Biochemist: The target is a SnoaL-like domain-containing protein from Enterococcus: MIEKERARRIADEVVTYFLSHDCTDITSQMTFKEVGFTAKVCGPCPERPADLEHFIDMLNTPRDITLENYYVELLGGHQTIHEEKDYYLLGLMIDEATIVFEDDFLTVHLFRKTYGQGN

The starting nanobody, numbered sequentially like the target, is: EVQLQASGGGFVQPGGSLRLSCAASGAVVYVNAMGWFRQAPGKEREFVSAIRTRRGETHYYADSVKGRFTISRDNSKNTVYLQMNSLRAEDTATYYCAWLLYSYTTEGAIYWGQGTQVTVSS

Structural biologist: Every structure and change in binding here is a prediction, not a measurement.

Biochemist: Could R52N+L101W give the binder a tighter hold on the target?

Structural biologist: No, a looser hold is predicted, so the starting design remains our template. Binder R52's salt bridge to target E96 becomes a hydrogen bond. Tryptophan at 101 reaches target A39 but loses leucine's contacts with E96, A97 and F111. Either the lost charge or the added bulk could be responsible.

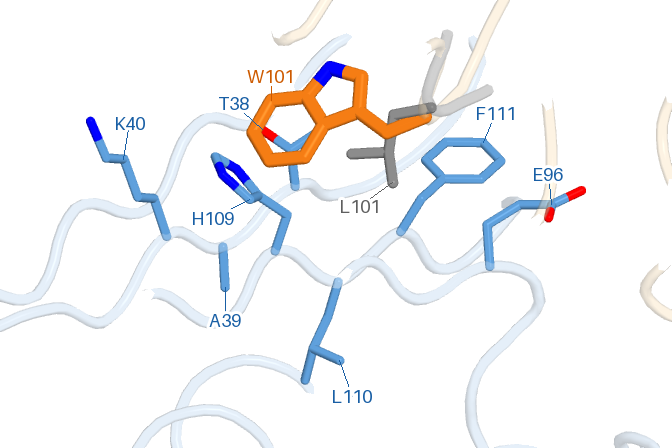
L101W near target T38, H109 and F111, with the old side chain gray, the new one orange and target residues blue. Only one of the repeated predictions is pictured each time, with dashes for its possible hydrogen bonds; the text follows the consensus of the predictions, so the two can differ.

Biochemist: Does the N32Y+R52S mutant bind more tightly or more loosely than the template?

Structural biologist: Neither; predicted binding is similar, and the template stays. Binder position 32 loses its hydrogen bonds to target E96 and T98, and S52 makes no lasting contact. However, binder R54 takes over the salt bridge to E96, which may compensate.

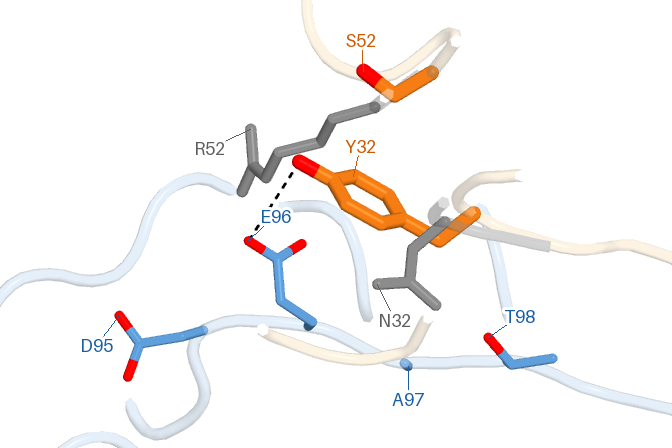
N32Y+R52S beside target D95, E96, A97 and T98.

Biochemist: Rate N32S+R54K as positive, negative or null for affinity.

Structural biologist: Positive, by prediction, and it becomes the template. Binder S32 keeps the hydrogen bond to target E96 and adds bonds to the A97 backbone. Binder K54 bonds to the backbone of target L59, T61 and G91. Lysine's compact charged tip suits a cluster of carbonyl oxygens, though either mutation could supply the gain.

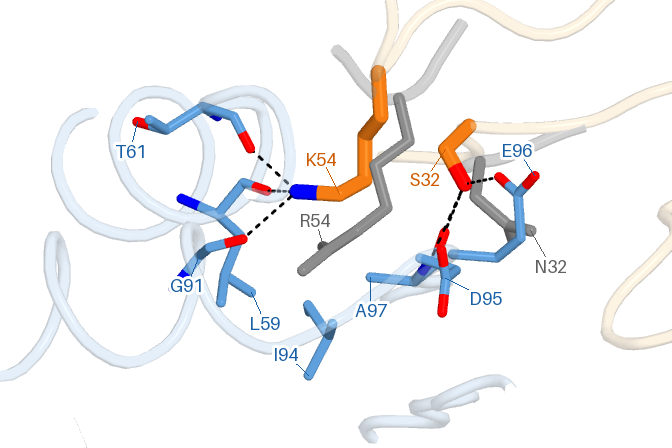
N32S+R54K with target L59, T61, G91, E96 and A97, the old binder laid onto the new pose.

Biochemist: Is the interaction likely to be reinforced by Y30L+T53H?

Structural biologist: No, it is expected to weaken. Leucine at 30 preserves the backbone pairing with target I99 but cannot make tyrosine's hydrogen bond to target N60. Binder position 53 hardly engages the target before or after, so I suspect the missing tyrosine.

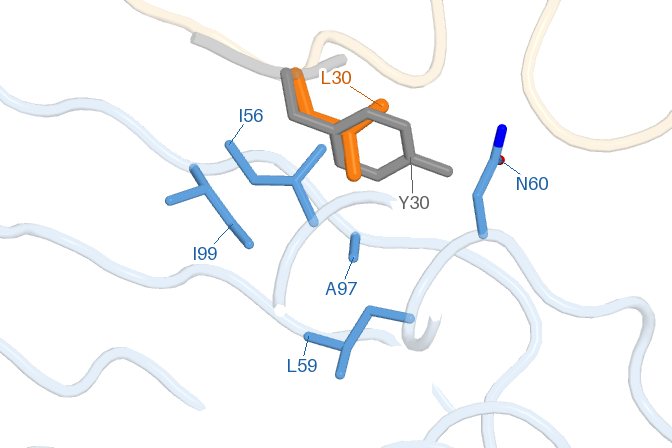
Y30L among target I56, N60, A97 and I99.

Biochemist: Could V28T+R55G tighten the hold?

Structural biologist: Yes, the modelled hold is tighter, and both mutations join the template. Threonine brings a hydroxyl to position 28, which now hydrogen-bonds to target R48 and takes over backbone pairing with target F101 from binder A27. Arginine at 55 only grazes the target, whereas glycine pairs with the backbone of target N60, perhaps because it lets the loop bend closer.

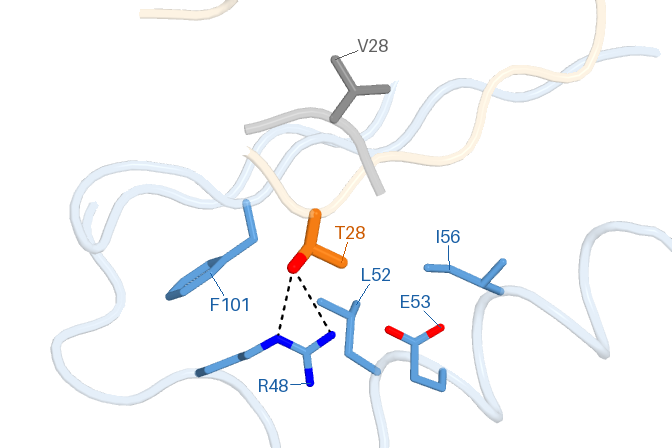
V28T near target R48, L52 and F101, the old binder laid onto the new pose.

Biochemist: Does A33L+M34V make binding tighter or looser?

Structural biologist: Tighter in the prediction, so this is the new template. Leucine at 33 rests against target E96, which alanine scarcely reaches, and binder W99 gains contact with target V100. Neither residue at 34 has a stable target contact, so any contribution there is presumably indirect.

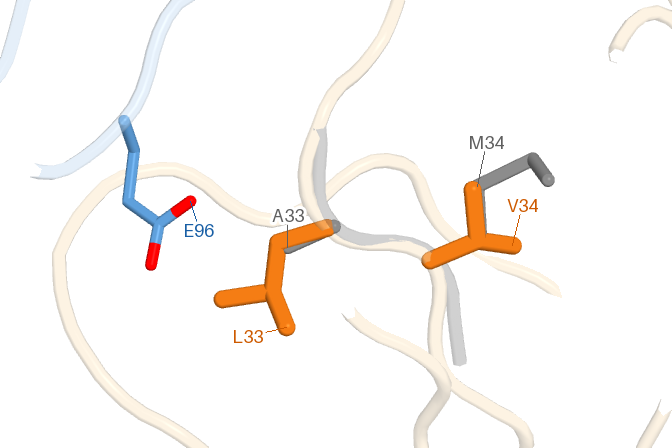
A33L+M34V with target E96.

Biochemist: How do you rate R52K+K54Q for affinity?

Structural biologist: Strongly negative, as computed. Lysine at 52 retains the salt bridge to target E96 but loses arginine's bond to the D95 backbone. Glutamine at 54 gives up the whole network with the backbone of target L59, T61, G91 and I94. A neutral amide is probably a poor substitute for a positive charge there.

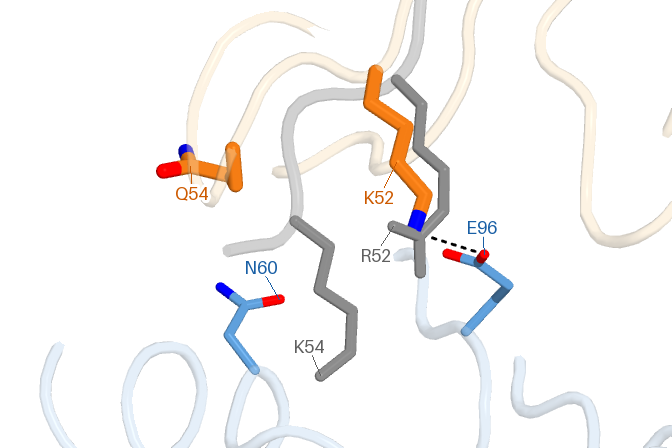
R52K+K54Q near target N60 and E96, the old binder laid onto the new pose.

Biochemist: Is V29I+Y102F likely to strengthen the interaction?

Structural biologist: No, it is predicted to stay much as it is, and we keep the template. Phenylalanine at 102 meets target K33, T38 and F111 just as tyrosine does, suggesting that the hydroxyl is dispensable. Binder position 29 trades contact with target V100 for a faint touch on I99.

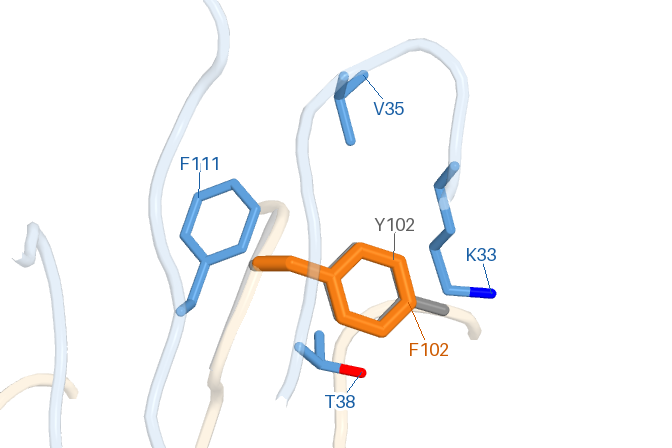
Y102F beside target K33, V35, T38 and F111.

Biochemist: Could V29L+Y30Q give a firmer grip?

Structural biologist: No, the predicted grip is far looser. Leucine at 29 gains contacts with target L52, I56 and F101, but glutamine at 30 loses tyrosine's contacts with target N60 and A97. The ring's reach and surface may matter more than the added packing, although leucine could also be unsettling the loop.

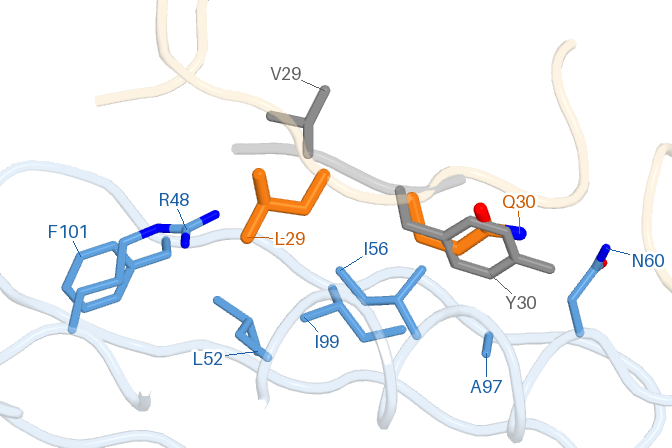
V29L+Y30Q among target L52, I56, N60, A97 and F101.

Biochemist: Does the L33D+G55L mutant bind more tightly or more loosely?

Structural biologist: Far more loosely, in the model. Aspartate at 33 puts a negative charge beside target E96, which also loses its hydrogen bond to binder S32. Leucine at 55 touches target P62 but forfeits the backbone pairing with N60. Repulsion and lost bonding probably both contribute.

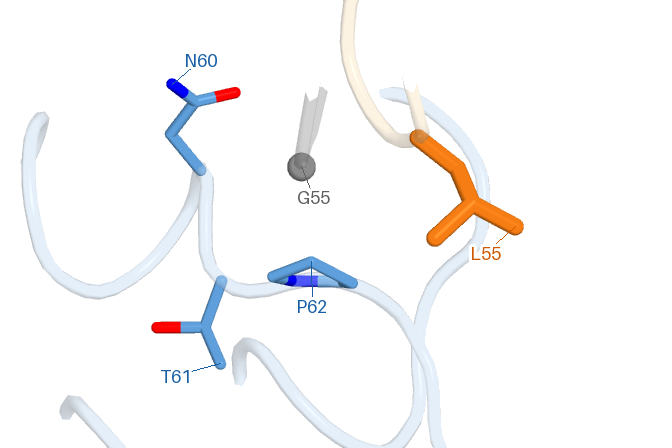
G55L beside target N60, T61 and P62.

Biochemist: Is S32L+L101I positive, negative or null for affinity?

Structural biologist: The prediction is strongly negative. Leucine at 32 keeps backbone pairing with target A97 but has no hydroxyl to offer E96. Isoleucine at 101, branching nearer the backbone, loses target T38 and L110. Binder V2 and V29 also leave target V100, suggesting a wider disturbance of the fit.

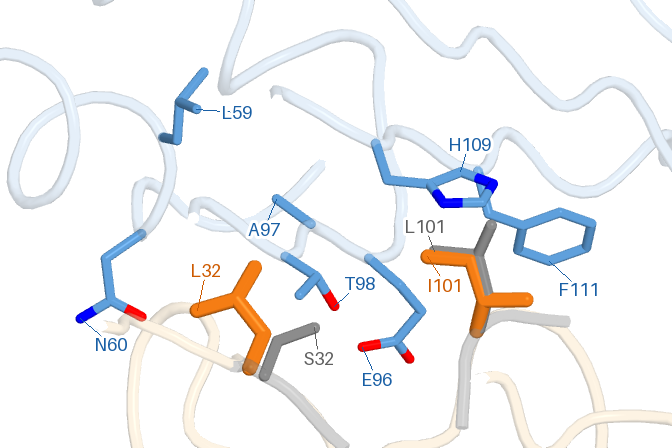
S32L+L101I with target E96, A97, H109 and F111.

Biochemist: Would V29T+Y102F reinforce the interaction?

Structural biologist: No, predicted binding is about the same, so the template stands. Threonine, shaped much like valine, keeps the contact with target V100, and phenylalanine again keeps tyrosine's partners. Both binder positions appear to tolerate conservative changes.

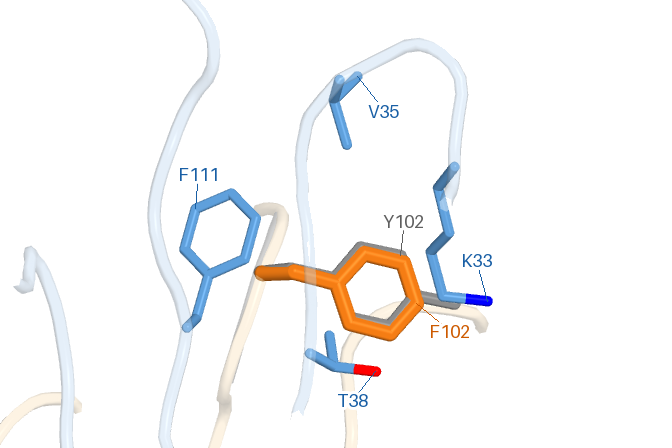
Y102F with target K33, V35, T38 and F111.

Biochemist: Could Y30H+Y102E make the hold tighter?

Structural biologist: No, a looser hold is expected. The smaller histidine ring at 30 loses target N60 and A97. Glutamate at 102 gains a salt bridge to target K33 while losing T38. The new charge pair apparently cannot make up for what the tyrosines provide.

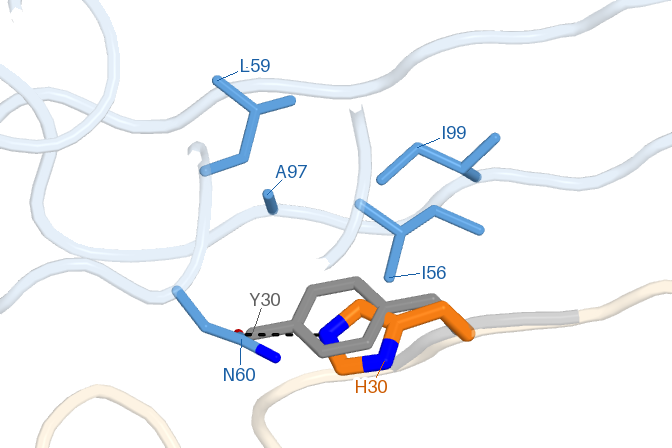
Y30H near target I56, N60, A97 and I99.

Biochemist: Is binding tighter or looser with S32Y+K54G?

Structural biologist: Much looser, by prediction. Glycine at 54 removes lysine's bonds to the target backbone. Tyrosine at 32 loses serine's bonds to target E96 and A97 and lies against I56 and N60. Binder Y30 shifts from target N60 and A97 toward R48 and E53, possibly crowded out by the new ring.

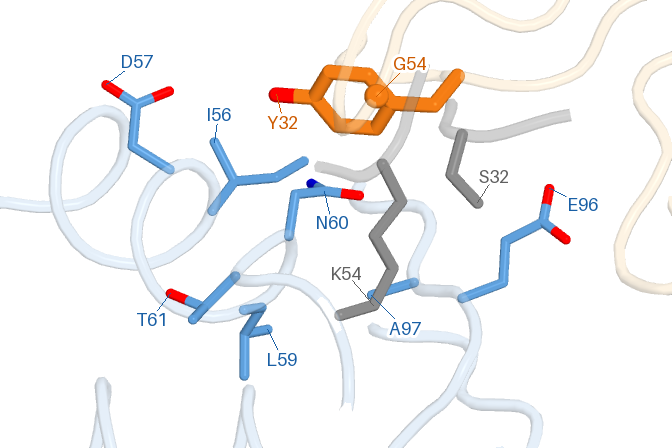
S32Y+K54G among target I56, L59, N60, E96 and A97.

Biochemist: What is your affinity rating for R52K+K54T?

Structural biologist: Strongly negative in the model. Lysine at 52 again keeps the bridge to target E96 without the D95 bond. Threonine at 54 touches target N60 but seems too short for the backbone groups that lysine reaches. I suspect position 54, but R52K may share the blame.

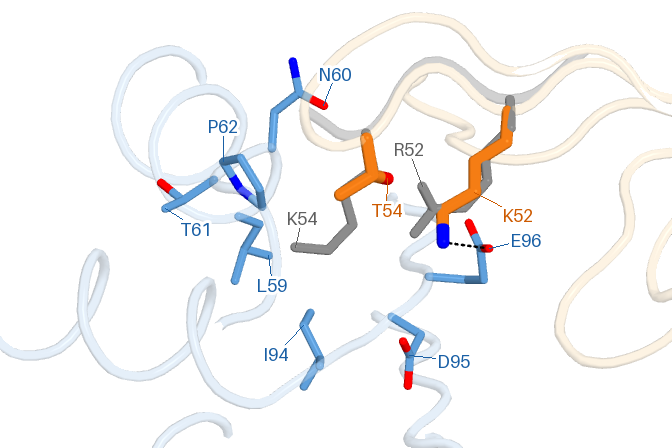
R52K+K54T with target L59, N60, T61, I94, D95 and E96.

Biochemist: Is the interaction likely to gain from S32Y+G55R?

Structural biologist: No, it is predicted to be badly undermined. Tyrosine at 32 finds the backbone of target I56 and N60 but loses the E96 hydrogen bond, while binder Y30 again loses packing against target N60 and A97. Arginine at 55 gives up glycine's backbone pairing. Tyrosine at 32 is tolerated in the earlier N32Y+R52S mutant, so its cost probably depends on its neighbours and on what it replaces.

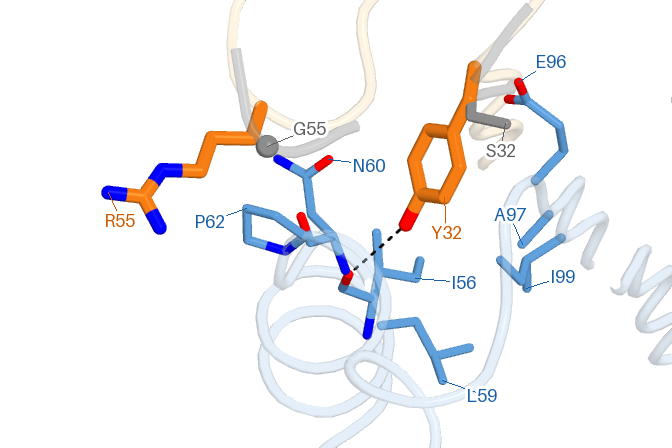
S32Y+G55R near target I56, N60, P62, E96 and A97.

Biochemist: Could S32N+L101Q improve the grip?

Structural biologist: No, the computed grip is looser. Asparagine at 32 keeps hydrogen bonds to target E96 and A97. Glutamine at 101 bonds to the backbone of target L110 but loses contact with E96 and H109, which hints that this patch prefers a nonpolar partner.

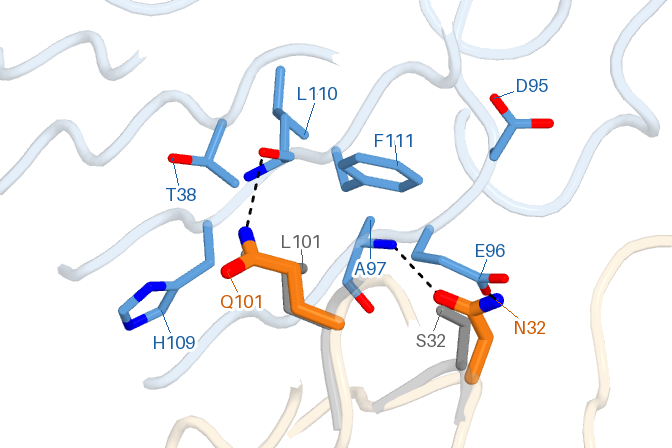
S32N+L101Q with target T38, E96, A97, H109, L110 and F111.

Biochemist: Does G55R+I110L bind more tightly or more loosely than the template?

Structural biologist: More loosely, according to the prediction. Leucine at binder position 110 keeps isoleucine's contacts with target T98 and H109. Arginine at 55 exchanges backbone pairing with target N60 for contact with P62, which is the likelier cause.

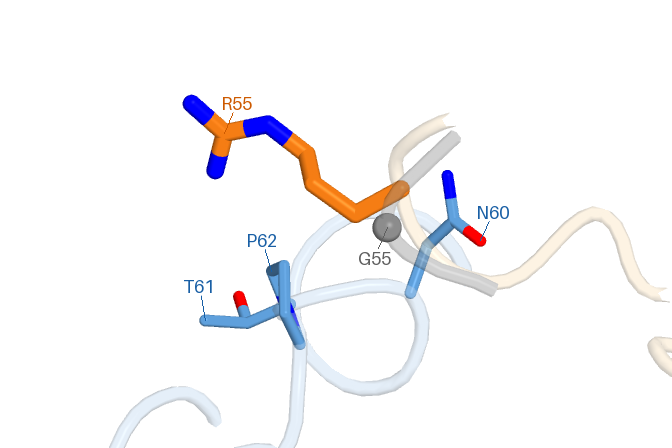
G55R beside target N60, T61 and P62.

Biochemist: Which design comes out best overall?

Structural biologist: The template carrying V28T+N32S+A33L+M34V+R54K+R55G. It is predicted to bind far better than the start, with a confidently modelled interface. Its sequence is: EVQLQASGGGFVQPGGSLRLSCAASGATVYVSLVGWFRQAPGKEREFVSAIRTKGGETHYYADSVKGRFTISRDNSKNTVYLQMNSLRAEDTATYYCAWLLYSYTTEGAIYWGQGTQVTVSS

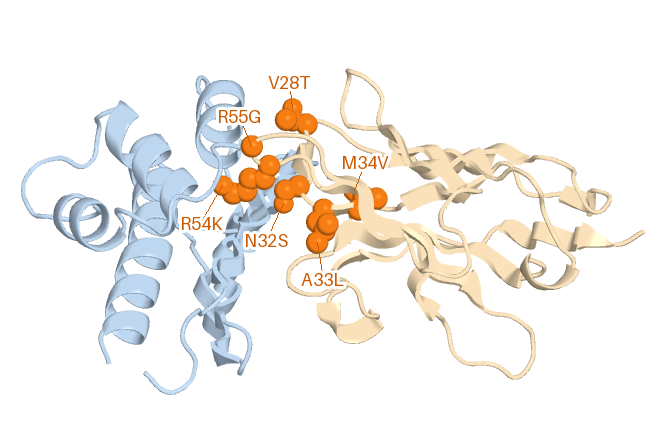
The whole final complex, with the target pale blue, the binder pale orange and side chains that differ from the start as orange spheres.

Biochemist: What does this target want from a binder?

Structural biologist: The predictions favor a CDR1 whose backbone pairs with the target strand at A97, I99 and F101. Along it, they favor threonine at 28 for target R48, tyrosine at 30 for target I56 and N60, and a small hydrogen-bonding serine at 32 with leucine at 33 for target E96.

In CDR2 they favor arginine at 52 for target D95 and E96, lysine at 54 for the cluster of backbone carbonyls, and glycine at 55 for backbone pairing with target N60. In CDR3, leucine at 101 and an aromatic ring at 102 cover the patch around target T38 and F111, while binder W99 and I110 lie against target T98.

They disfavor a negative charge at binder position 33, smaller residues at 30, bulk in place of S32 or G55, neutral residues at 54, and a changed shape or polarity at 101. Because the mutations come in pairs, each preference for a single position remains an inference.